# Side-chain replacements in a minibinder against NrdI

How does a small protein cover greasy side chains when charged ones sit right beside them? That is the problem posed by this site on NrdI from *Rhizobium johnstonii*, where leucines, valines and aromatic rings lie among arginines, acidic residues and exposed backbone. Burying nonpolar surface is generally favorable, but polar groups that lose their water need new partners.

The target sequence: MGLIVYYSSRSENTHRFVAKLGLRAARIPPSGAAGAFHIREPFVLIVPTYSGDGGKGAVPKQVIRFLNDAENRGHIRGVIAAGNSNFGETYGLAGDVVSQKCQVPYLYRFELLGTEADVANVKHGMERFWTREHL

The starting binder, 77 residues with three helices: MSMPEEVEEAARRAVETLKKAREENKTEEARRLDAPPNPEYRKEYHKAYSRIRKLIQEGGPAMFALFIDLTRKFRAQ

Predicted complex (target, then binder):
């Protein structure tokens, strides 16, 4: 089946969201080990957005290192972003950066921990997303 | 226009925006995730996605699944 790869900060908000999905998942390790973390199968990324100065630094550095590895990047198939509407113009910006730079669809975005509707939507959508990849 | 037709139009626009970004990512520096994002990409993709978000709100997970299916179909073309 398909794989969710995700990063979650010390707040654990994204981790809690991914746990509610009940899907097969792998967590990008903390700093220092992210560049040695290799995925060899198709995956969808769930990434939190950082505010940064004017949107710079929106993508966590661990995610940057992970996806700047060409083998990891070759397996990404889509991105989902967690955001904070208090960020205004940078709400969900990490998803836009990943989508543009990795050439994959920005599939969904949700605020903070996400609602139960967000969990249901993403769970159903990911189950459908992987159905067409199986032979 | 029906909901499925609106989802199809939005998926086409999202894929067109994605394909245009491929032409902009011609150098290794442009493809790096620490490079500045293209603000026009976010603007254009957000137009398509805001329609999808409303359709998902009204039609639920089935509209998101349809968006996923059509996006994959159009990327293969």
């Amino acid at each position: 089946m398909g794989l969710i790869v995700y990063y979650s900060s010390r707040s654990e908000n994204t981790h809690r969201f991914v746990a509610k999905l009940g899907l097969r998942a792998a967590r990008i390790p903390p700093s220092g080990a992210a560049g040695a973390f290799h995925i060899r199968e198709p995956f969808v990324l769930i990434v939190p957005t950082y505010s940064g100065d004017g949107g710079k630094g929106a993508v966590p550095k661990q995610v940057i290192r992970f996806l700047n590895d060409a083998e990891n990047r070759g397996h990404i198939r889509g991105v989902i972003a967690a955001g904070n509407s208090n960020f205004g113009e940078t709400y969900g910006l990490a998803g836009d950066v990943v989508s543009q730079k990795c050439q994959v669809p920005y599939l969904y975005r949700f605020e903070l921990l996400g609602t139960e509707a967000d969990v249901a939507n993403v769970k159903h959508g990911m189950e459908r997303f992987w159905t067409r990849e199986h032979l | 226009m029906s909901m499925p037709e609106e989802v199809e139009e939005a998926a086409r626009r999202a894929v067109e925006t994605l394909k245009k970004a491929r032409e902009e990512n011609k150098t290794e520096e442009a493809r790096r995730l620490d490079a500045p994002p293209n603000p026009e990409y976010r603007k254009e993709y957000h137009k398509a996605y805001s329609r999808i978000r409303k359709l998902i709100q009204e039609g639920g997970p089935a509209m998101f699944a349809l968006f996923i299916d059509l996006t994959r179909k159009f990327r293969a073309q």

Nothing here has been tested at the bench: the structures and the effects on binding are all computed. Each trial alters the binder and is compared with the baseline, the best design so far. Only predicted improvements carry forward.

## Trial 1: A21Q+I56L

Binder Ala21, in helix 1, grazes target Gln100 and Gln103, while Ile56, in helix 2, just reaches target Asn121. Against the target, the pair is predicted to make for an essentially unchanged binder. The new glutamine rests on target Gln100 and the leucine on Tyr108, but binder Leu18 loses packing, which may offset those gains.

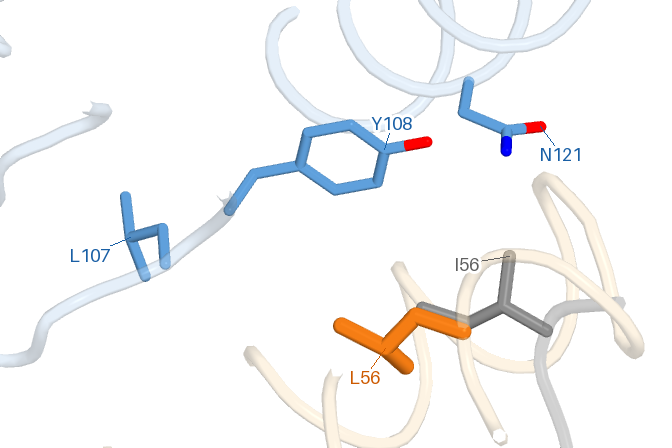
I56L near target Leu107, Tyr108 and Asn121, with the old side chain gray, the new one orange and target residues blue. Dashes in these pictures mark polar contacts in a single prediction; the text counts only contacts that most of the models share.

## Trial 2: P36W

Binder Pro36, in the loop after helix 1, hydrogen-bonds through its backbone to target Lys101. With P36W, predicted binding probably goes down. Tryptophan keeps that bond and adds contact with target Gly54, Gly55 and Lys56, so its own contacts don't explain a decline.

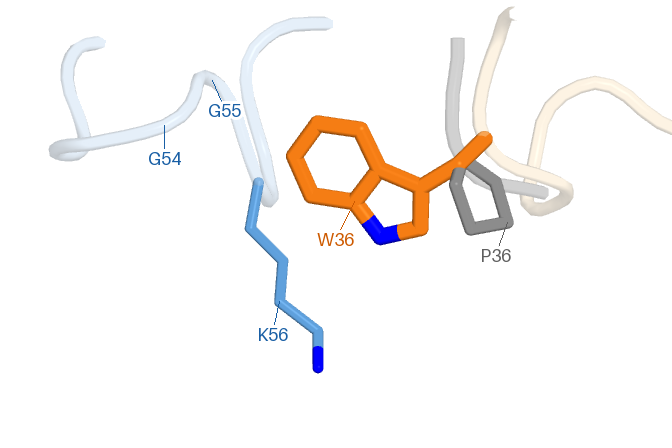
P36W beside target Gly54, Gly55 and Lys56.

## Trial 3: L18M

In helix 1, binder Leu18 lies against target Gln103, Val104 and Pro105. The L18M variant is expected to be about as able to bind the target. Methionine keeps the first two contacts and makes a backbone hydrogen bond to Gln103, suggesting that either nonpolar side chain serves.

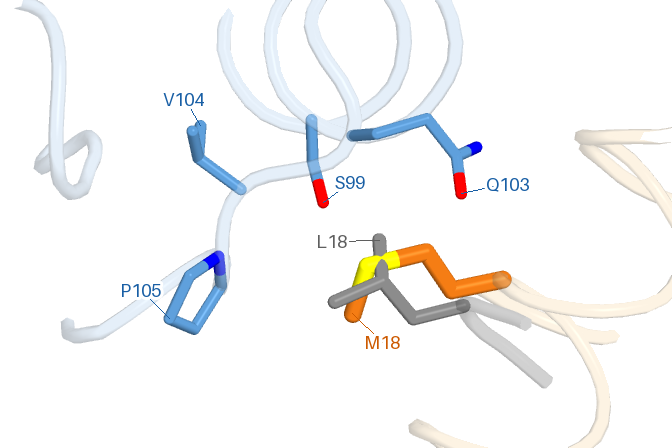
L18M with target Ser99, Gln103, Val104 and Pro105.

## Trial 4: D69E

Binder Asp69, in helix 3, forms salt bridges with target Arg128 and Arg132. D69E makes for much the same binder in the prediction. Glutamate keeps both bridges, so charge plausibly matters more than length here.

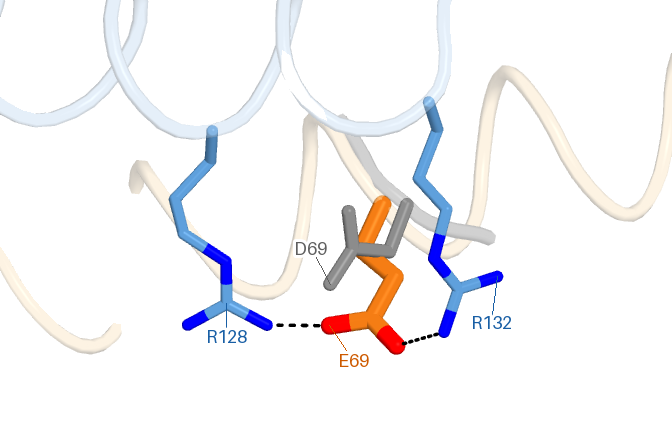
D69E with target Arg128 and Arg132.

## Trial 5: P36Y

Binder Pro36, with its backbone bond to target Lys101, now becomes tyrosine. Predicted binding stays put. The bond disappears and the ring leans on target Lys56. The loop apparently tolerates losing proline, so any penalty for tryptophan may reflect its greater bulk.

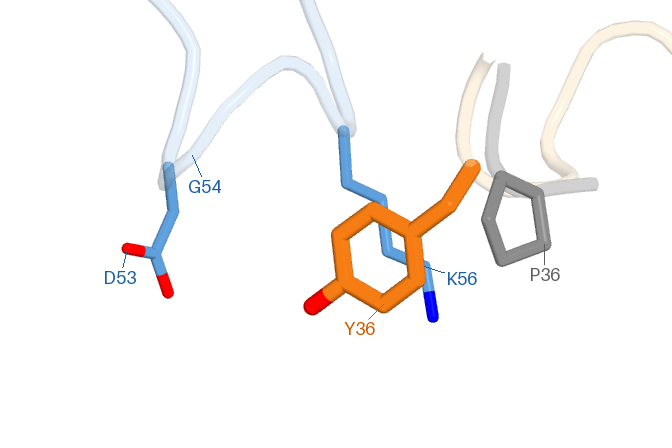
P36Y near target Asp53, Gly54 and Lys56.

## Trial 6: R75K

In helix 3, binder Arg75 hydrogen-bonds to the backbone of target Gln103 and rests on Pro105. The R75K variant is modelled as just about as able to bind. Lysine gives up the Pro105 contact but keeps the hydrogen bond, which may be enough.

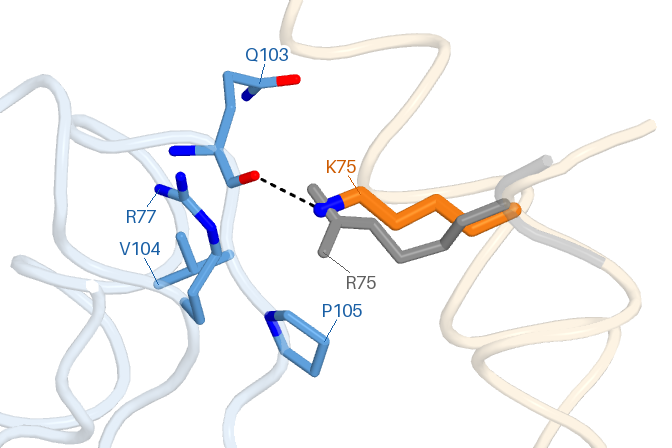
R75K near target Gln103, Val104 and Pro105.

## Trial 7: I56T

Threonine replaces binder Ile56, which only brushes target Asn121. Against the target, I56T is predicted to make for a comparable binder. Threonine's contact is equally marginal, probably explaining why the added polarity matters little.

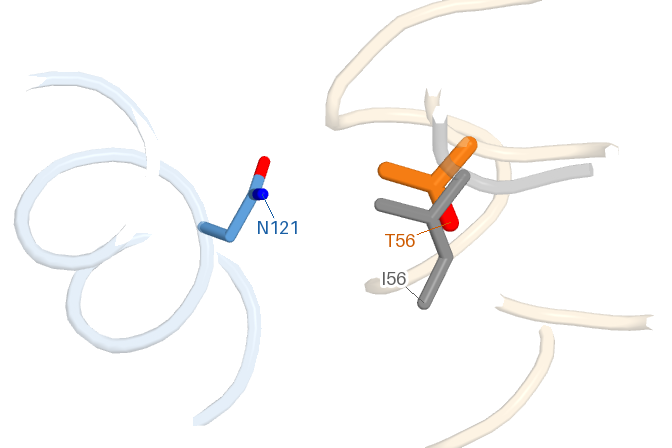
I56T beside target Asn121.

## Trial 8: R42L+R72F

Binder Arg42, in helix 2, touches target Leu93, forms a salt bridge with Asp96 and bonds to the backbones of Glu89 and Tyr91, close to the target's positive Arg109. Binder Arg72, in helix 3, lies on target Phe129, bonds to its backbone and pairs with Glu133.

With R42L+R72F, predicted binding goes up sharply, and this becomes the baseline. The leucine sits against target Leu93 and Asp96, and the phenylalanine against Phe129, Arg132 and Glu133. Nonpolar burial and reduced repulsion may outweigh the two lost salt bridges, though neither replacement can be credited alone.

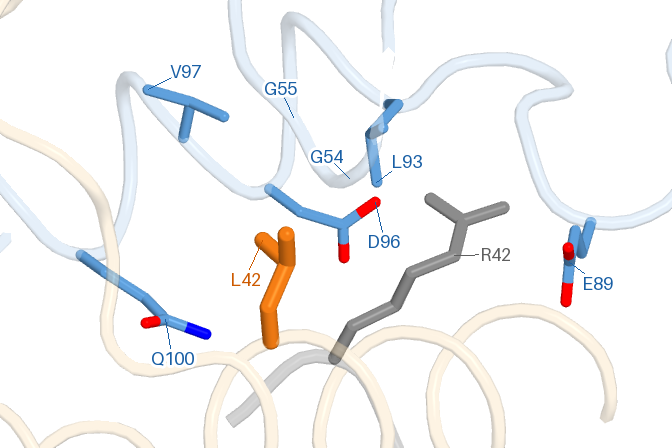
R42L among target Glu89, Leu93, Asp96 and Val97.

## Trial 9: R53P+R75H

Binder Arg53, in helix 2, lies against the like-charged target Arg109, while binder Arg75 meets target Pro105 and the Gln103 backbone. This variant is predicted to be far less able to bind and is set aside.

Proline still touches Arg109, and histidine contacts target Val104 and Pro105 without the Gln103 bond. Proline lacks a backbone amide hydrogen and may disrupt helix 2, but the lost bond could also contribute.

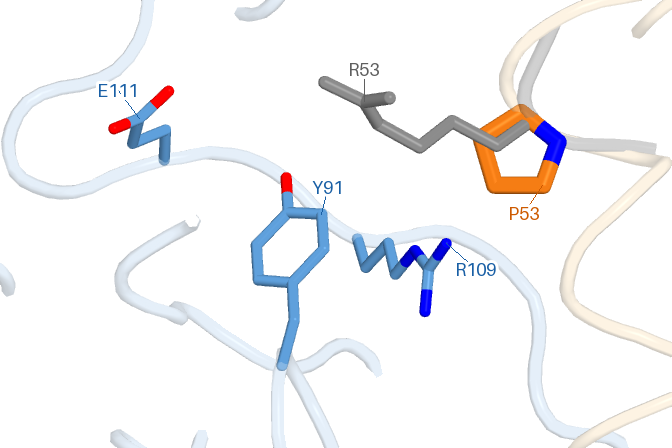
R53P near target Tyr91, Arg109 and Glu111.

## Trial 10: R32Q

In the binder's loop, Arg32 rests against target Asn68. R32Q is computed to make for a similar binder. Glutamine keeps the contact and adds a hydrogen bond to Asn68, perhaps merely replacing one made to water.

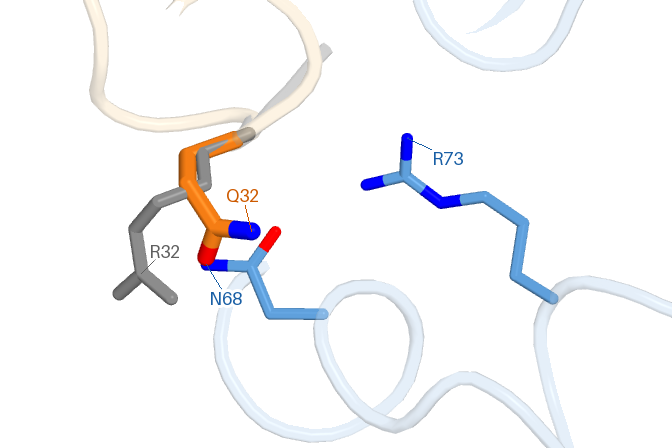
R32Q with target Asn68 and Arg73.

## Trial 11: P61G

Binder Pro61, in helix 3, touches target Asn121 and His124. With P61G, modelled binding holds roughly steady. Glycine exchanges that packing for a backbone hydrogen bond to Asn121, possibly an even trade.

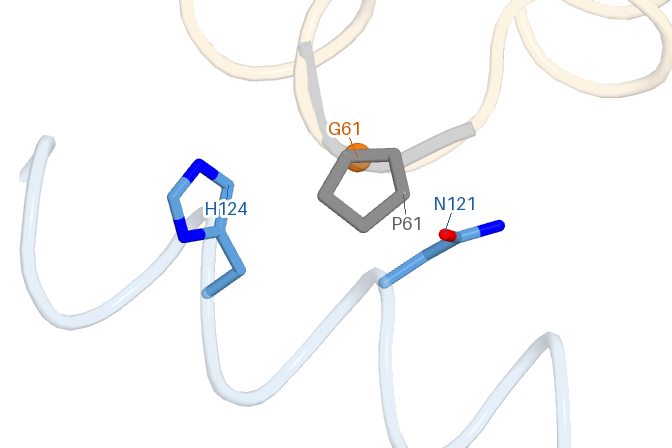
P61G beside target Asn121 and His124.

## Trial 12: N25L

Binder Asn25, in the loop, hydrogen-bonds to target Lys101. The N25L variant is expected to be better able to bind, and the replacement joins the baseline. Leucine nestles against target Lys101 and Gln103. Both have carbon stems beneath their polar tips, and covering these may be worth more than an exposed hydrogen bond.

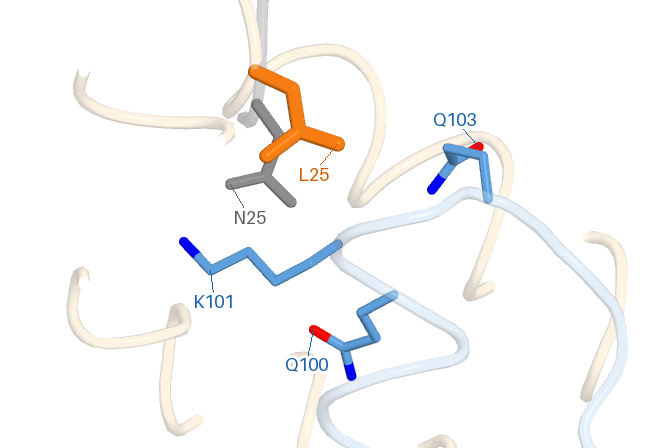
N25L with target Gln100, Lys101 and Gln103.

## Trial 13: R53D+F72Q

In this baseline, binder Arg53 touches target Tyr108 and Arg109, bonds to the Arg109 backbone and forms a salt bridge with Asp118. Binder Phe72 covers target Phe129, Arg132 and Glu133.

Together, the replacements make for a binder predicted to be about the same. Aspartate forms a salt bridge with Arg109, while glutamine stays against Phe129 and Arg132 and hydrogen-bonds to Glu133. Both could be neutral, or a gain at one position could hide a loss at the other.

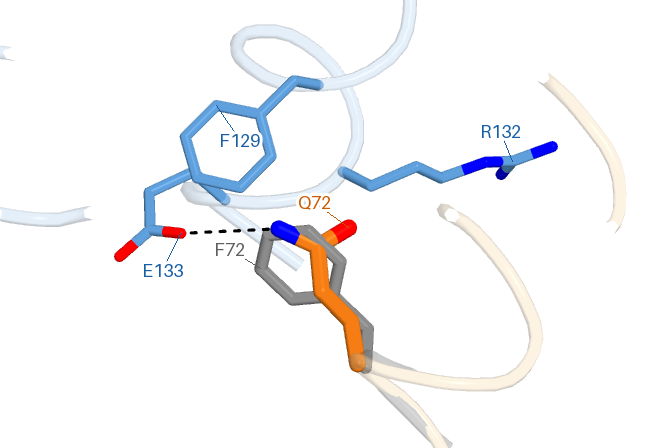
F72Q with target Phe129, Arg132 and Glu133.

## Trial 14: R22G

Binder Arg22, in helix 1, leans on target Gln103. With R22G, predicted binding stays put. Glycine hardly reaches Gln103, which suggests that the arginine's contact contributes little.

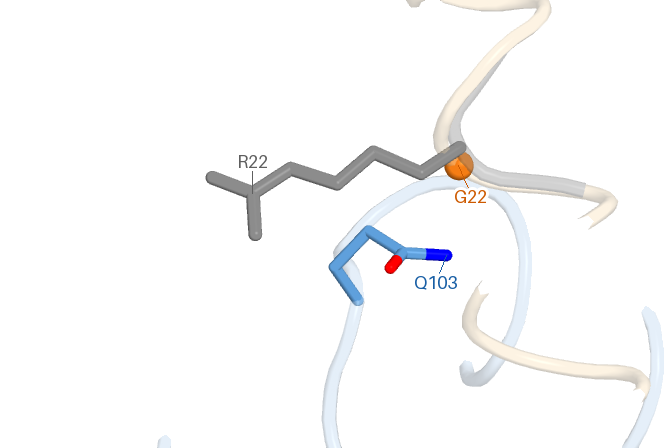
R22G beside target Gln103.

## Trial 15: Y49W

In helix 2, binder Tyr49 lies along target Tyr106, Leu107 and Tyr108 and hydrogen-bonds to the backbone from Leu107 to Arg109. The Y49W variant is predicted to be about as able to bind. Tryptophan loses those bonds and settles on target Pro105 and Tyr106, where its broader ring may compensate.

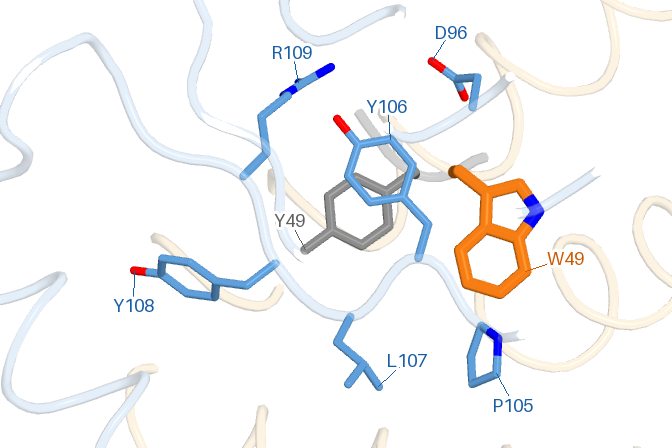
Y49W alongside target Pro105 through Arg109.

## Trial 16: R53N

Asparagine replaces binder Arg53, which contacts target Tyr108 and Arg109 and pairs with Asp118. Against the target, R53N is predicted to make for a better binder, and it is kept.

Asparagine retains the Arg109 packing and backbone bond, while binder Gln57 gains hydrogen bonds to target Tyr108 and Asp118. A shorter, neutral side chain may ease repulsion and make room for Gln57. Aspartate might offer similar relief, but its pairing with F72Q leaves that open.

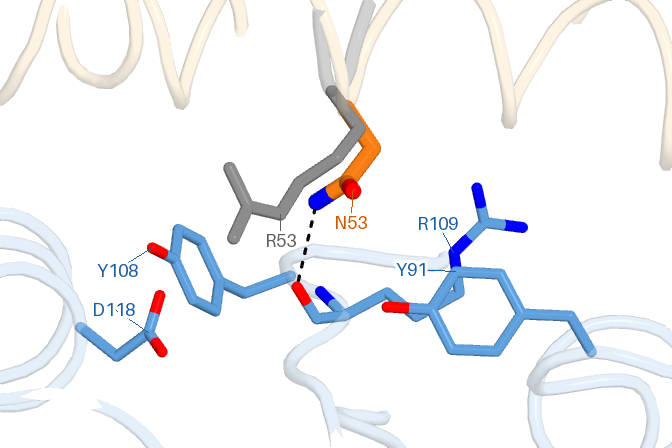
R53N among target Tyr91, Tyr108, Arg109 and Asp118.

## N25L+R42L+R53N+R72F

The best design overall carries these four replacements. It is predicted to bind far better than the start, with a confidently modelled interface.

Its sequence: MSMPEEVEEAARRAVETLKKAREELKTEEARRLDAPPNPEYLKEYHKAYSRINKLIQEGGPAMFALFIDLTFKFRAQ

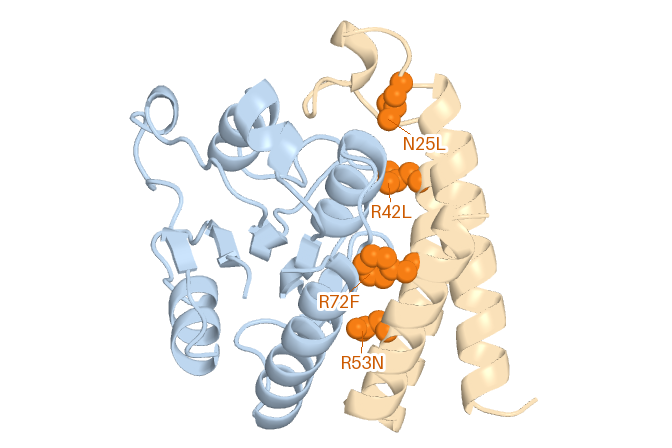
The final complex, with the target pale blue, the binder pale orange and side chains that differ from the start as orange spheres.

## What this target wants from a binder

The predictions favor a broad nonpolar footing. Binder Leu33 sits among target Ile64, Leu67 and Val98, binder Phe64 covers target Leu107 and Tyr108, and binder Ile68 meets target Phe129, though no trial varies these positions. The binder's aromatic rings at 45 and 49 line the target segment around Tyr106, with tyrosine or tryptophan accepted at 49. Leucine is favored at binder position 25, as is the combination of leucine at 42 and phenylalanine at 72.

Around that footing, the favored designs have a compact, neutral hydrogen-bonding residue at binder position 53, either acid at 69 facing target Arg128 and Arg132, and arginine or lysine at 75 reaching the target's Gln103 backbone. Binder positions 18, 21, 22, 32, 56 and 61 tolerate the replacements tried.

The predictions argue against combining proline at binder position 53 with histidine at 75, and probably against tryptophan at 36. They also suggest caution with arginines near target Arg109, even when those arginines form salt bridges of their own.